Antibody recognition of a bacterial helix-turn-helix domain: a case study in side-chain changes

The target is a helix-turn-helix domain-containing protein from Bifidobacterium, and the sequence may be one domain of it. Helix-turn-helix domains are best known for binding DNA.

Target sequence: MDSMKYSATVAKRVDKALSSAKFSVSEASEKSGIPRVTLTRRLRYPASSPFTVRELHQIAEAIGCDVSEFFIRDKKS

The binder is an antibody Fv, made of a heavy-chain variable domain (HC) and a light-chain variable domain (LC). Its residues are numbered sequentially along each chain.

Starting sequence: VH: QVQLKESGPGLVAPSQSLSITCTVSGFSLTRYPISWIRQPPGKGLEWLGVIYLKSGGDYNSAFLSRLSISKDNSKSQVFLKMNSLQTDDTAIYYCVRLEGPGYDVWGAGTTVTVSS VL: DVLMTQTPLSLPVSLGDQASISCRSSQSLDKDDIHNHLEWYLQKPGQSPQLLIYKVSNRASGVPDRFSGSGSGTDFTLKINRVEAEDLGLYYCFQANSRPWTFGGGTKLEIK

Predicted complex (target, then binder):
Amino acid sequence: MDSMKYSATVAKRVDKALSSAKFSVSEASEKSGIPRVTLTRRLRYPASSPFTVRELHQIAEAIGCDVSEFFIRDKKS
Amino acid sequence: QVQLKESGPGLVAPSQSLSITCTVSGFSLTRYPISWIRQPPGKGLEWLGVIYLKSGGDYNSAFLSRLSISKDNSKSQVFLKMNSLQTDDTAIYYCVRLEGPGYDVWGAGTTVTVSS
Amino acid sequence: DVLMTQTPLSLPVSLGDQASISCRSSQSLDKDDIHNHLEWYLQKPGQSPQLLIYKVSNRASGVPDRFSGSGSGTDFTLKINRVEAEDLGLYYCFQANSRPWTFGGGTKLEIK
């Protein structure tokens, strides 16, 4: 999986986690400390504006989940 | 099977405190938020609050001064505490699992009556 | 807090009728959010509530296709195309877009 597809998949997992815990983008921004415009760009355009590791940790802390839920675990052949 | 079971005191005198325990099985409290929702006799549903996976929660603003929700993940238990009960706190109290679509699994509820 | 107003409070029907339940919010539910968590619940007599519709229009697992949800902004509707006896009970709309989350007052679907 290339890095752009990986970044897009991570963003989809973040979006699912936010939706599952019923956080709006505005609430997630407030609780995580990530500016709303930045968070929106990460969710809408993850290939060109990928989440940083620090941002993923901030979101996980804000919504009370484990940051490992956002990462893809691939088997290597 | 996924199950939530509420255990409460039944009858409580006015001005006293309410404690209800929700015991869950078939899933981990580290993976699903839990809410408390109540229903007074002949009335509608009232959202009380939610507790998240690792930490934190949110409460109905009308109950903020007298309501707390806590949990023990290792015991699979969620706790509701409400102080200063009055007769209009008489209701069925539900603990409910939150999943992405919504509240997918409800406990059967426990009836709490506040009466002298 | 977001106030959810349901109408009617009571909806008497004959079996096989169409039924329509309205839910209105005190502020727009879909402003600036990626997801609109407007939900519908049914409480059958003597039972705990069950989820029918999520995100305005999506049927929960096992919910018959005679149930449909629609709406946007402040106005939302649940429709039942052909009412069956098992559809009788209390219907609640619920918003999970703005904390604290709030239920509507309920609509009793009952036989005429």

Both the structures and the binding outcomes described here come from computer prediction; none has been measured.

The modelled site combines helical residues of the target with two loops. One loop holds K22, F23 and S24, and the other holds G64, C65 and D66. K22 lies near the center, where both antibody chains reach it. In the starting model, CDR-H3 residues G100 and P101 of HC hydrogen-bond to K22 through their backbones, and LC E39 forms a salt bridge with it. CDR-H2 covers F23 and G64, while its D58 pairs with target K31. On the LC side, R99 forms a salt bridge with E27, I34 sits against V25 and L43, and H37 contacts S19 and K22. The site is therefore a patchwork of charges, exposed backbone and small greasy patches. Each candidate below is compared with the parent sequence, meaning the best design so far.

1. The first candidate carries one change, HC G102T, in CDR-H3. In the parent sequence, G102 makes only slight contact with target K22. The predicted effect is negative, and the parent sequence is kept. T102 has no reliably modelled position. Threonine is bulkier and less flexible than glycine, so the loop may tolerate it poorly.

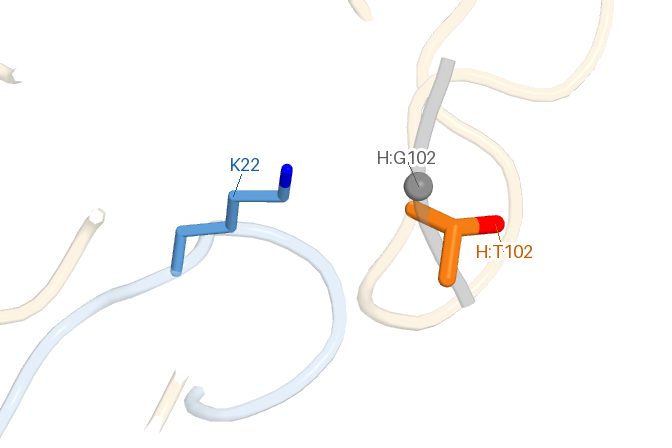
HC G102T beside target K22, with the old side chain in gray, the new one in orange and the target's residues in blue. Throughout, dashed lines are the polar contacts of just the one model drawn; the text follows the consensus of the predictions, so the two can differ.

2. HC L53I alters the shape of a greasy side chain in CDR-H2 without changing its character. L53 rests against target G64. The change is predicted to be neutral, so the parent sequence stands. I53 touches G64 only lightly, while LC H35 now packs against D15. The two side chains are alike in size and polarity, which probably explains the small effect.

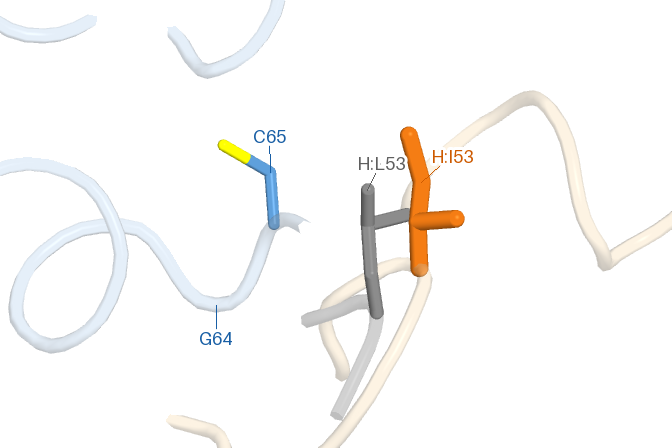
HC L53I near target residues G64 and C65.

3. This candidate joins HC G100A to LC D33E. G100 hydrogen-bonds to target K22 through its backbone, and D33 lightly touches S24 and V25. Together the changes are predicted to be neutral, and neither is carried forward. A100 keeps the backbone bond and adds packing on S20. The side chain of E33 hydrogen-bonds to S26 and to the backbone of V25 and S26. These extra contacts bring no predicted gain, and the model does not show why.

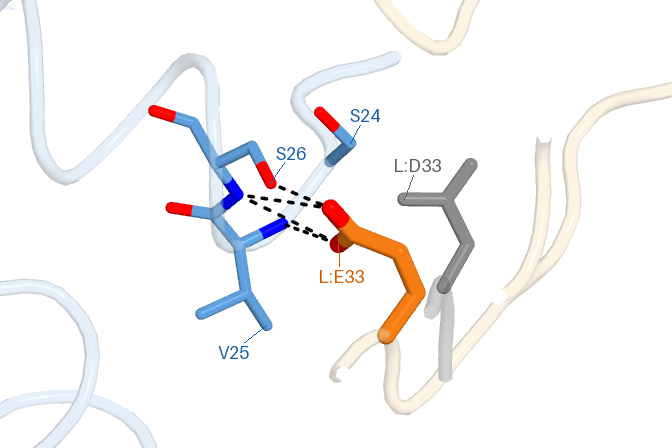
LC D33E near target residues S24, V25 and S26.

4. Three changes arrive together: HC K54P, HC P101S and LC E39Q. K54 pairs backbone to backbone with target G64 and packs on it; P101 hydrogen-bonds to K22 through its backbone; E39 forms a salt bridge with K22. The combination is expected to reduce affinity greatly, and the parent sequence is unchanged. None of the three new residues is placed with confidence. Glutamine lacks the charge that glutamate offers K22, and proline lacks a backbone N–H, so either could contribute, but the blame cannot be divided.

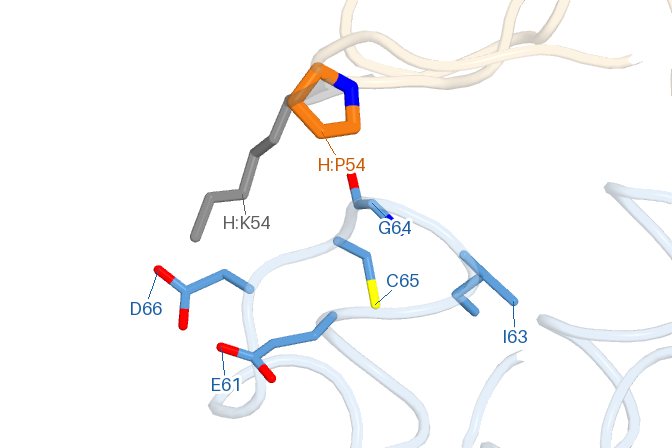
HC K54P near target residues E61, I63, G64, C65 and D66.

5. HC I34V, HC K54R and LC D33E are combined here. I34 has no steady contact with the target, K54 pairs with and packs on G64, and D33 brushes S24 and V25. No clear change in affinity is predicted, and the parent sequence remains in place. V34 still has no steady contact, R54 forms a salt bridge with target E61, and E33 makes only light contacts. Arginine keeps lysine's positive charge, which may be why this set is tolerated.

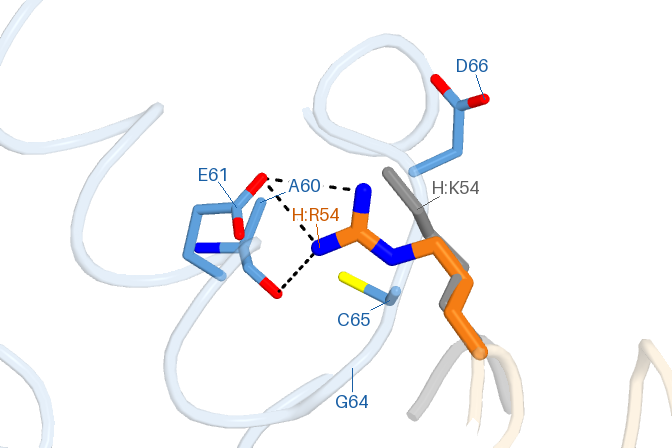
HC K54R near target residues A60, E61, G64, C65 and D66.

6. HC G100A and LC D33E return, now joined by LC S98K in CDR-L3. In the parent sequence, G100 bonds to K22 through its backbone, D33 lightly touches S24 and V25, and S98 lightly touches E27. This candidate is expected to enhance affinity, and all three changes enter the parent sequence. A100 retains its backbone bond, and E33 hydrogen-bonds to S26 and to the backbone of V25 and S26. K98 still only grazes E27. Because the first two changes alone were predicted to be neutral, the comparison points to K98; its positive charge near acidic E27 may help.

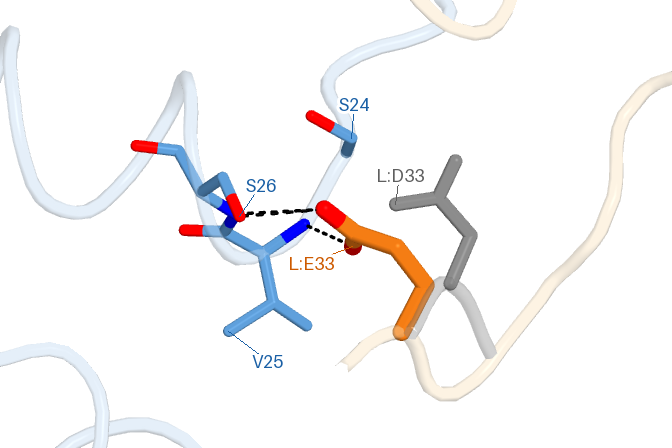
LC D33E near target residues S24, V25 and S26.

7. HC K54T shortens a side chain in CDR-H2 and removes its charge. K54 pairs with G64 through its backbone and packs on C65. The change is predicted to be deleterious and is not adopted. T54 nevertheless keeps both contacts, and its side chain adds a hydrogen bond to the backbone of G64. The listed contacts therefore do not explain the loss; one possibility is that a positive charge is missed near acidic E61 and D66.

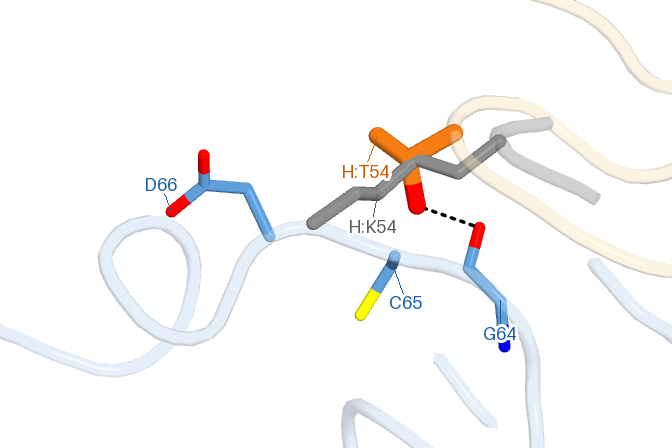
HC K54T near target residues G64, C65 and D66.

8. HC D58Y and LC H35F each bring in an aromatic ring. D58 forms a salt bridge with target K31, while H35 hydrogen-bonds to and packs on D15. For the pair, the predicted effect is negative, and the parent sequence stays as it was. Y58 packs on F23 and K31, and F35 packs on D15, L18, S24 and V25. More packing does not compensate here, perhaps because both changes give up polar interactions with charged target residues. Their separate shares are unknown.

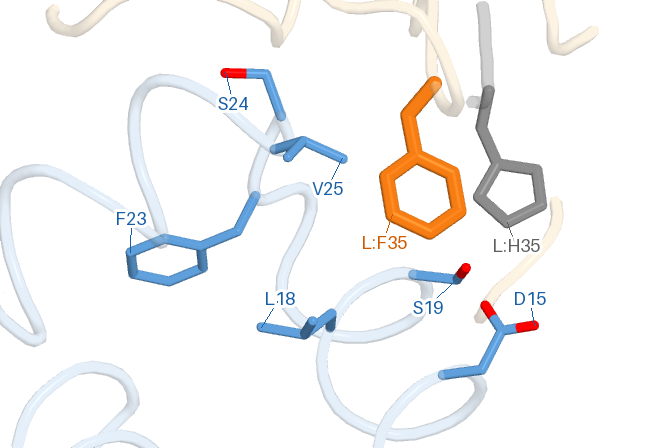
LC H35F near target residues D15, L18, S19, F23, S24 and V25.

9. Three LC changes are tried at once: K55L, N97K and R99L. K55 lightly touches S19, and N97 lightly touches S24 and E27. R99 does much more: it forms a salt bridge with E27, packs on F23 and E27, and hydrogen-bonds to the backbone of A21 and K22. The set is expected to reduce affinity severely, so the parent sequence is retained. None of the new side chains has a dependable position. Leucine can replace neither the charge nor the hydrogen bonds of R99, a likely contributor, although the three changes are not separated.

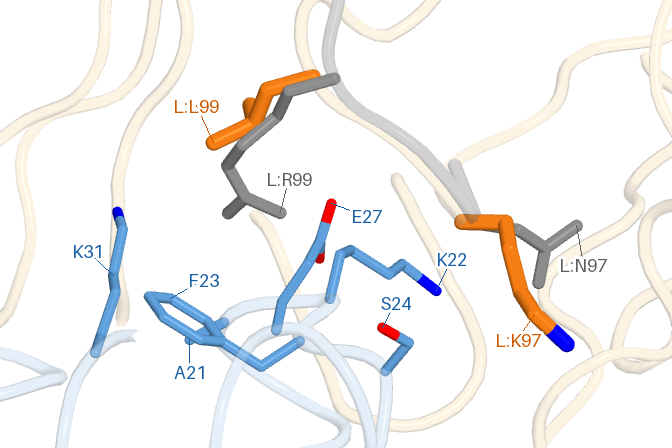
LC R99L and LC N97K near target residues A21, K22, F23, S24, E27 and K31.

10. LC H37Y is a single change in CDR-L1. H37 packs on target S19 and K22. The candidate is predicted to be strongly beneficial, and Y37 joins the parent sequence. Its side chain hydrogen-bonds to S19 and to the backbone of F23, and its packing now extends to F23 as well as S19 and K22. Tyrosine joins a large aromatic ring to a polar hydroxyl, which plausibly suits this mixed surface.

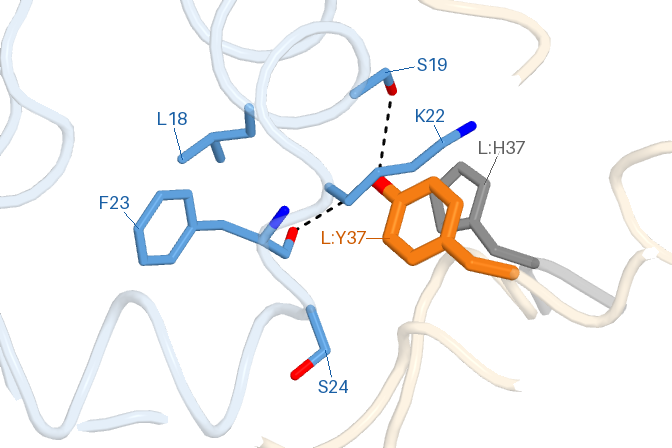
LC H37Y near target residues L18, S19, K22, F23 and S24.

11. HC P33N and HC Y52Q are introduced together. P33 lightly touches S20; Y52 packs on A21, F23, I63 and G64. A further gain in affinity is predicted, and both changes are carried forward. N33 lightly touches S20 and A21. Q52 gives up the packing on A21 and F23, keeps that on I63 and G64, and hydrogen-bonds to the backbone of I63. That polar contact may offset the lost packing, but the benefit cannot be assigned to either change.

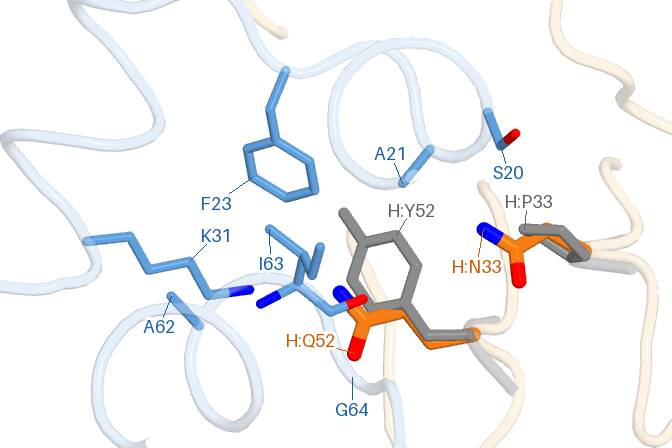
HC Y52Q and HC P33N near target residues S20, A21, F23, K31, A62, I63 and G64.

12. HC L53T replaces a greasy side chain with a small polar one. In the parent sequence, L53 only lightly touches G64 and C65. The change is predicted to be neutral and is not carried forward. The side chain of T53 hydrogen-bonds to the backbone of G64. This new bond may simply balance the loss of greasy surface.

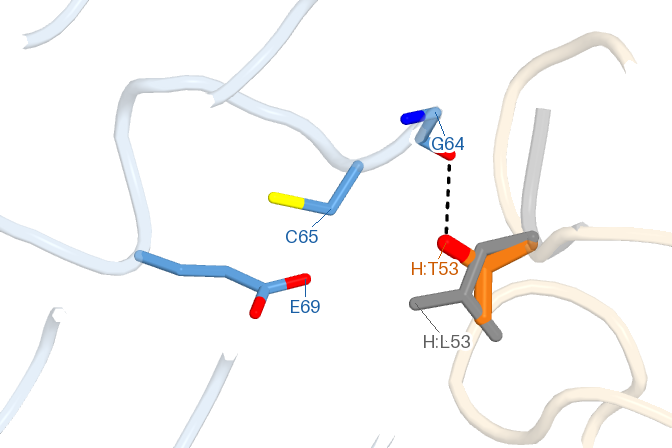
HC L53T near target residues G64, C65 and E69.

13. HC Q52Y, HC K54R and HC E99I come as a set. Q52 hydrogen-bonds to the backbone of I63 and packs on I63 and G64. K54 pairs with G64 and forms a salt bridge with D66, while E99 lightly touches S19, S20 and K22. Predicted affinity is essentially unchanged, and the parent sequence is kept. Y52 packs on F23, I63 and G64, and R54 preserves the salt bridge. CDR-H3 shifts its contacts: the backbone bonds from A100 and P101 to K22 disappear, while D104 gains a salt bridge with K22. These gains and losses may roughly cancel.

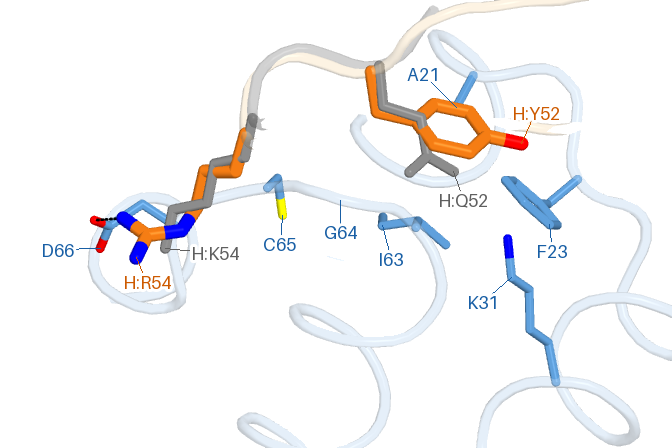
HC Q52Y and HC K54R near target residues A21, F23, K31, I63, G64, C65 and D66.

14. LC D32L and LC R99Y both remove charge. D32 packs on target R36, and R99 holds E27 by a salt bridge while hydrogen-bonding to the backbone of A21 and K22. The pair is predicted to be deleterious, leaving the parent sequence unaltered. L32 still packs on R36 and gains a backbone hydrogen bond to T40. Y99 still packs on F23 and E27 but loses the salt bridge and the side-chain bonds to A21 and K22. Tyrosine cannot supply arginine's positive charge, a plausible cause, though D32L may also contribute.

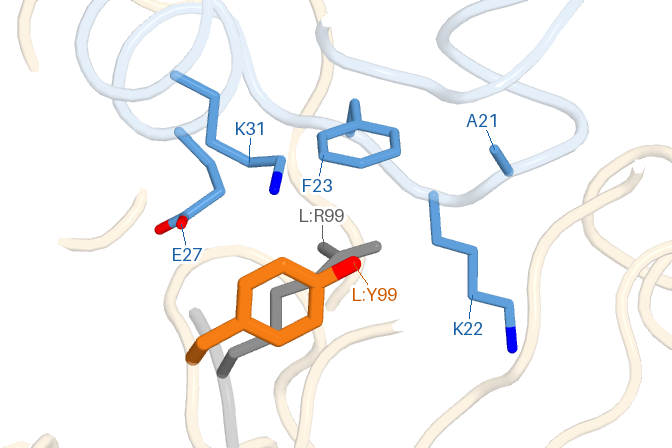
LC R99Y near target residues A21, K22, F23, E27 and K31.

15. HC Q52Y and HC K54R are now tested without a change at E99. As before, Q52 bonds to the backbone of I63, and K54 forms a salt bridge with D66. The predicted effect is neutral, and neither change is adopted. Y52 trades the hydrogen bond for packing on F23, while R54 keeps its pairing with G64 and its salt bridge with D66. Aromatic packing and polar contact at position 52 may be roughly interchangeable here.

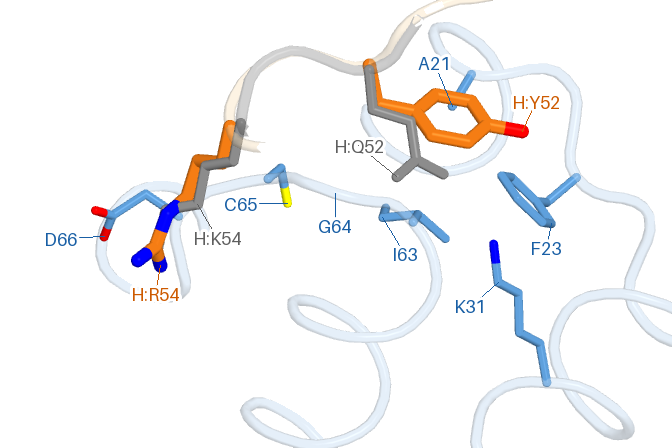
HC Q52Y and HC K54R near target residues A21, F23, K31, I63, G64, C65 and D66.

The best design is the parent sequence established by candidate 11. It differs from the start by HC P33N, Y52Q and G100A, and LC D33E, H37Y and S98K, and its predicted affinity is far better.

Final sequence: VH: QVQLKESGPGLVAPSQSLSITCTVSGFSLTRYNISWIRQPPGKGLEWLGVIQLKSGGDYNSAFLSRLSISKDNSKSQVFLKMNSLQTDDTAIYYCVRLEAPGYDVWGAGTTVTVSS VL: DVLMTQTPLSLPVSLGDQASISCRSSQSLDKDEIHNYLEWYLQKPGQSPQLLIYKVSNRASGVPDRFSGSGSGTDFTLKINRVEAEDLGLYYCFQANKRPWTFGGGTKLEIK

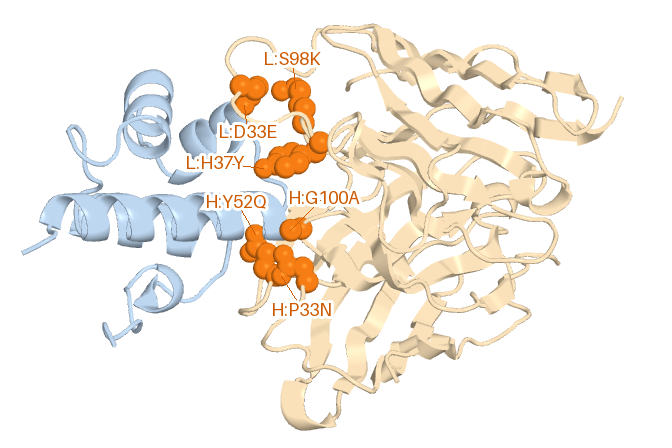
The whole final complex, with the target in pale blue, the binder in pale orange and the side chains that differ from the start as orange spheres.

What this target wants from a binder, as far as the predictions favor anything, is matched charge around a center of well-placed polar and aromatic contacts. The clearest single lesson is at LC 37, where tyrosine is favored over histidine: it packs on S19, K22 and F23 and also forms hydrogen bonds. At LC 98, lysine near E27 appears helpful, judging from two candidates that differ only there.

LC 99 is best kept as arginine, which answers E27 and reaches the backbone of A21 and K22. Leucine and tyrosine both appear in weaker candidates, though always with other changes. HC 54 favors a long, positively charged side chain near E61 and D66. Arginine is tolerated in every combination tried, threonine alone is unfavorable, and proline appears only in a strongly unfavorable set. Acidic residues at HC 58, facing K31, and LC 39, facing K22, look worth keeping, but neither has been tested alone.

HC 53 is permissive: leucine, isoleucine and threonine are predicted to perform alike. HC 52 accepts glutamine or tyrosine, so the gain seen with P33N plus Y52Q should not be credited to glutamine alone. In CDR-H3, alanine is tolerated at HC 100, whereas threonine at HC 102 is best avoided. Above all, the predictions advise against giving up charged or polar partners merely to gain greasy or aromatic packing, and against counting new contacts as proof of a better binder.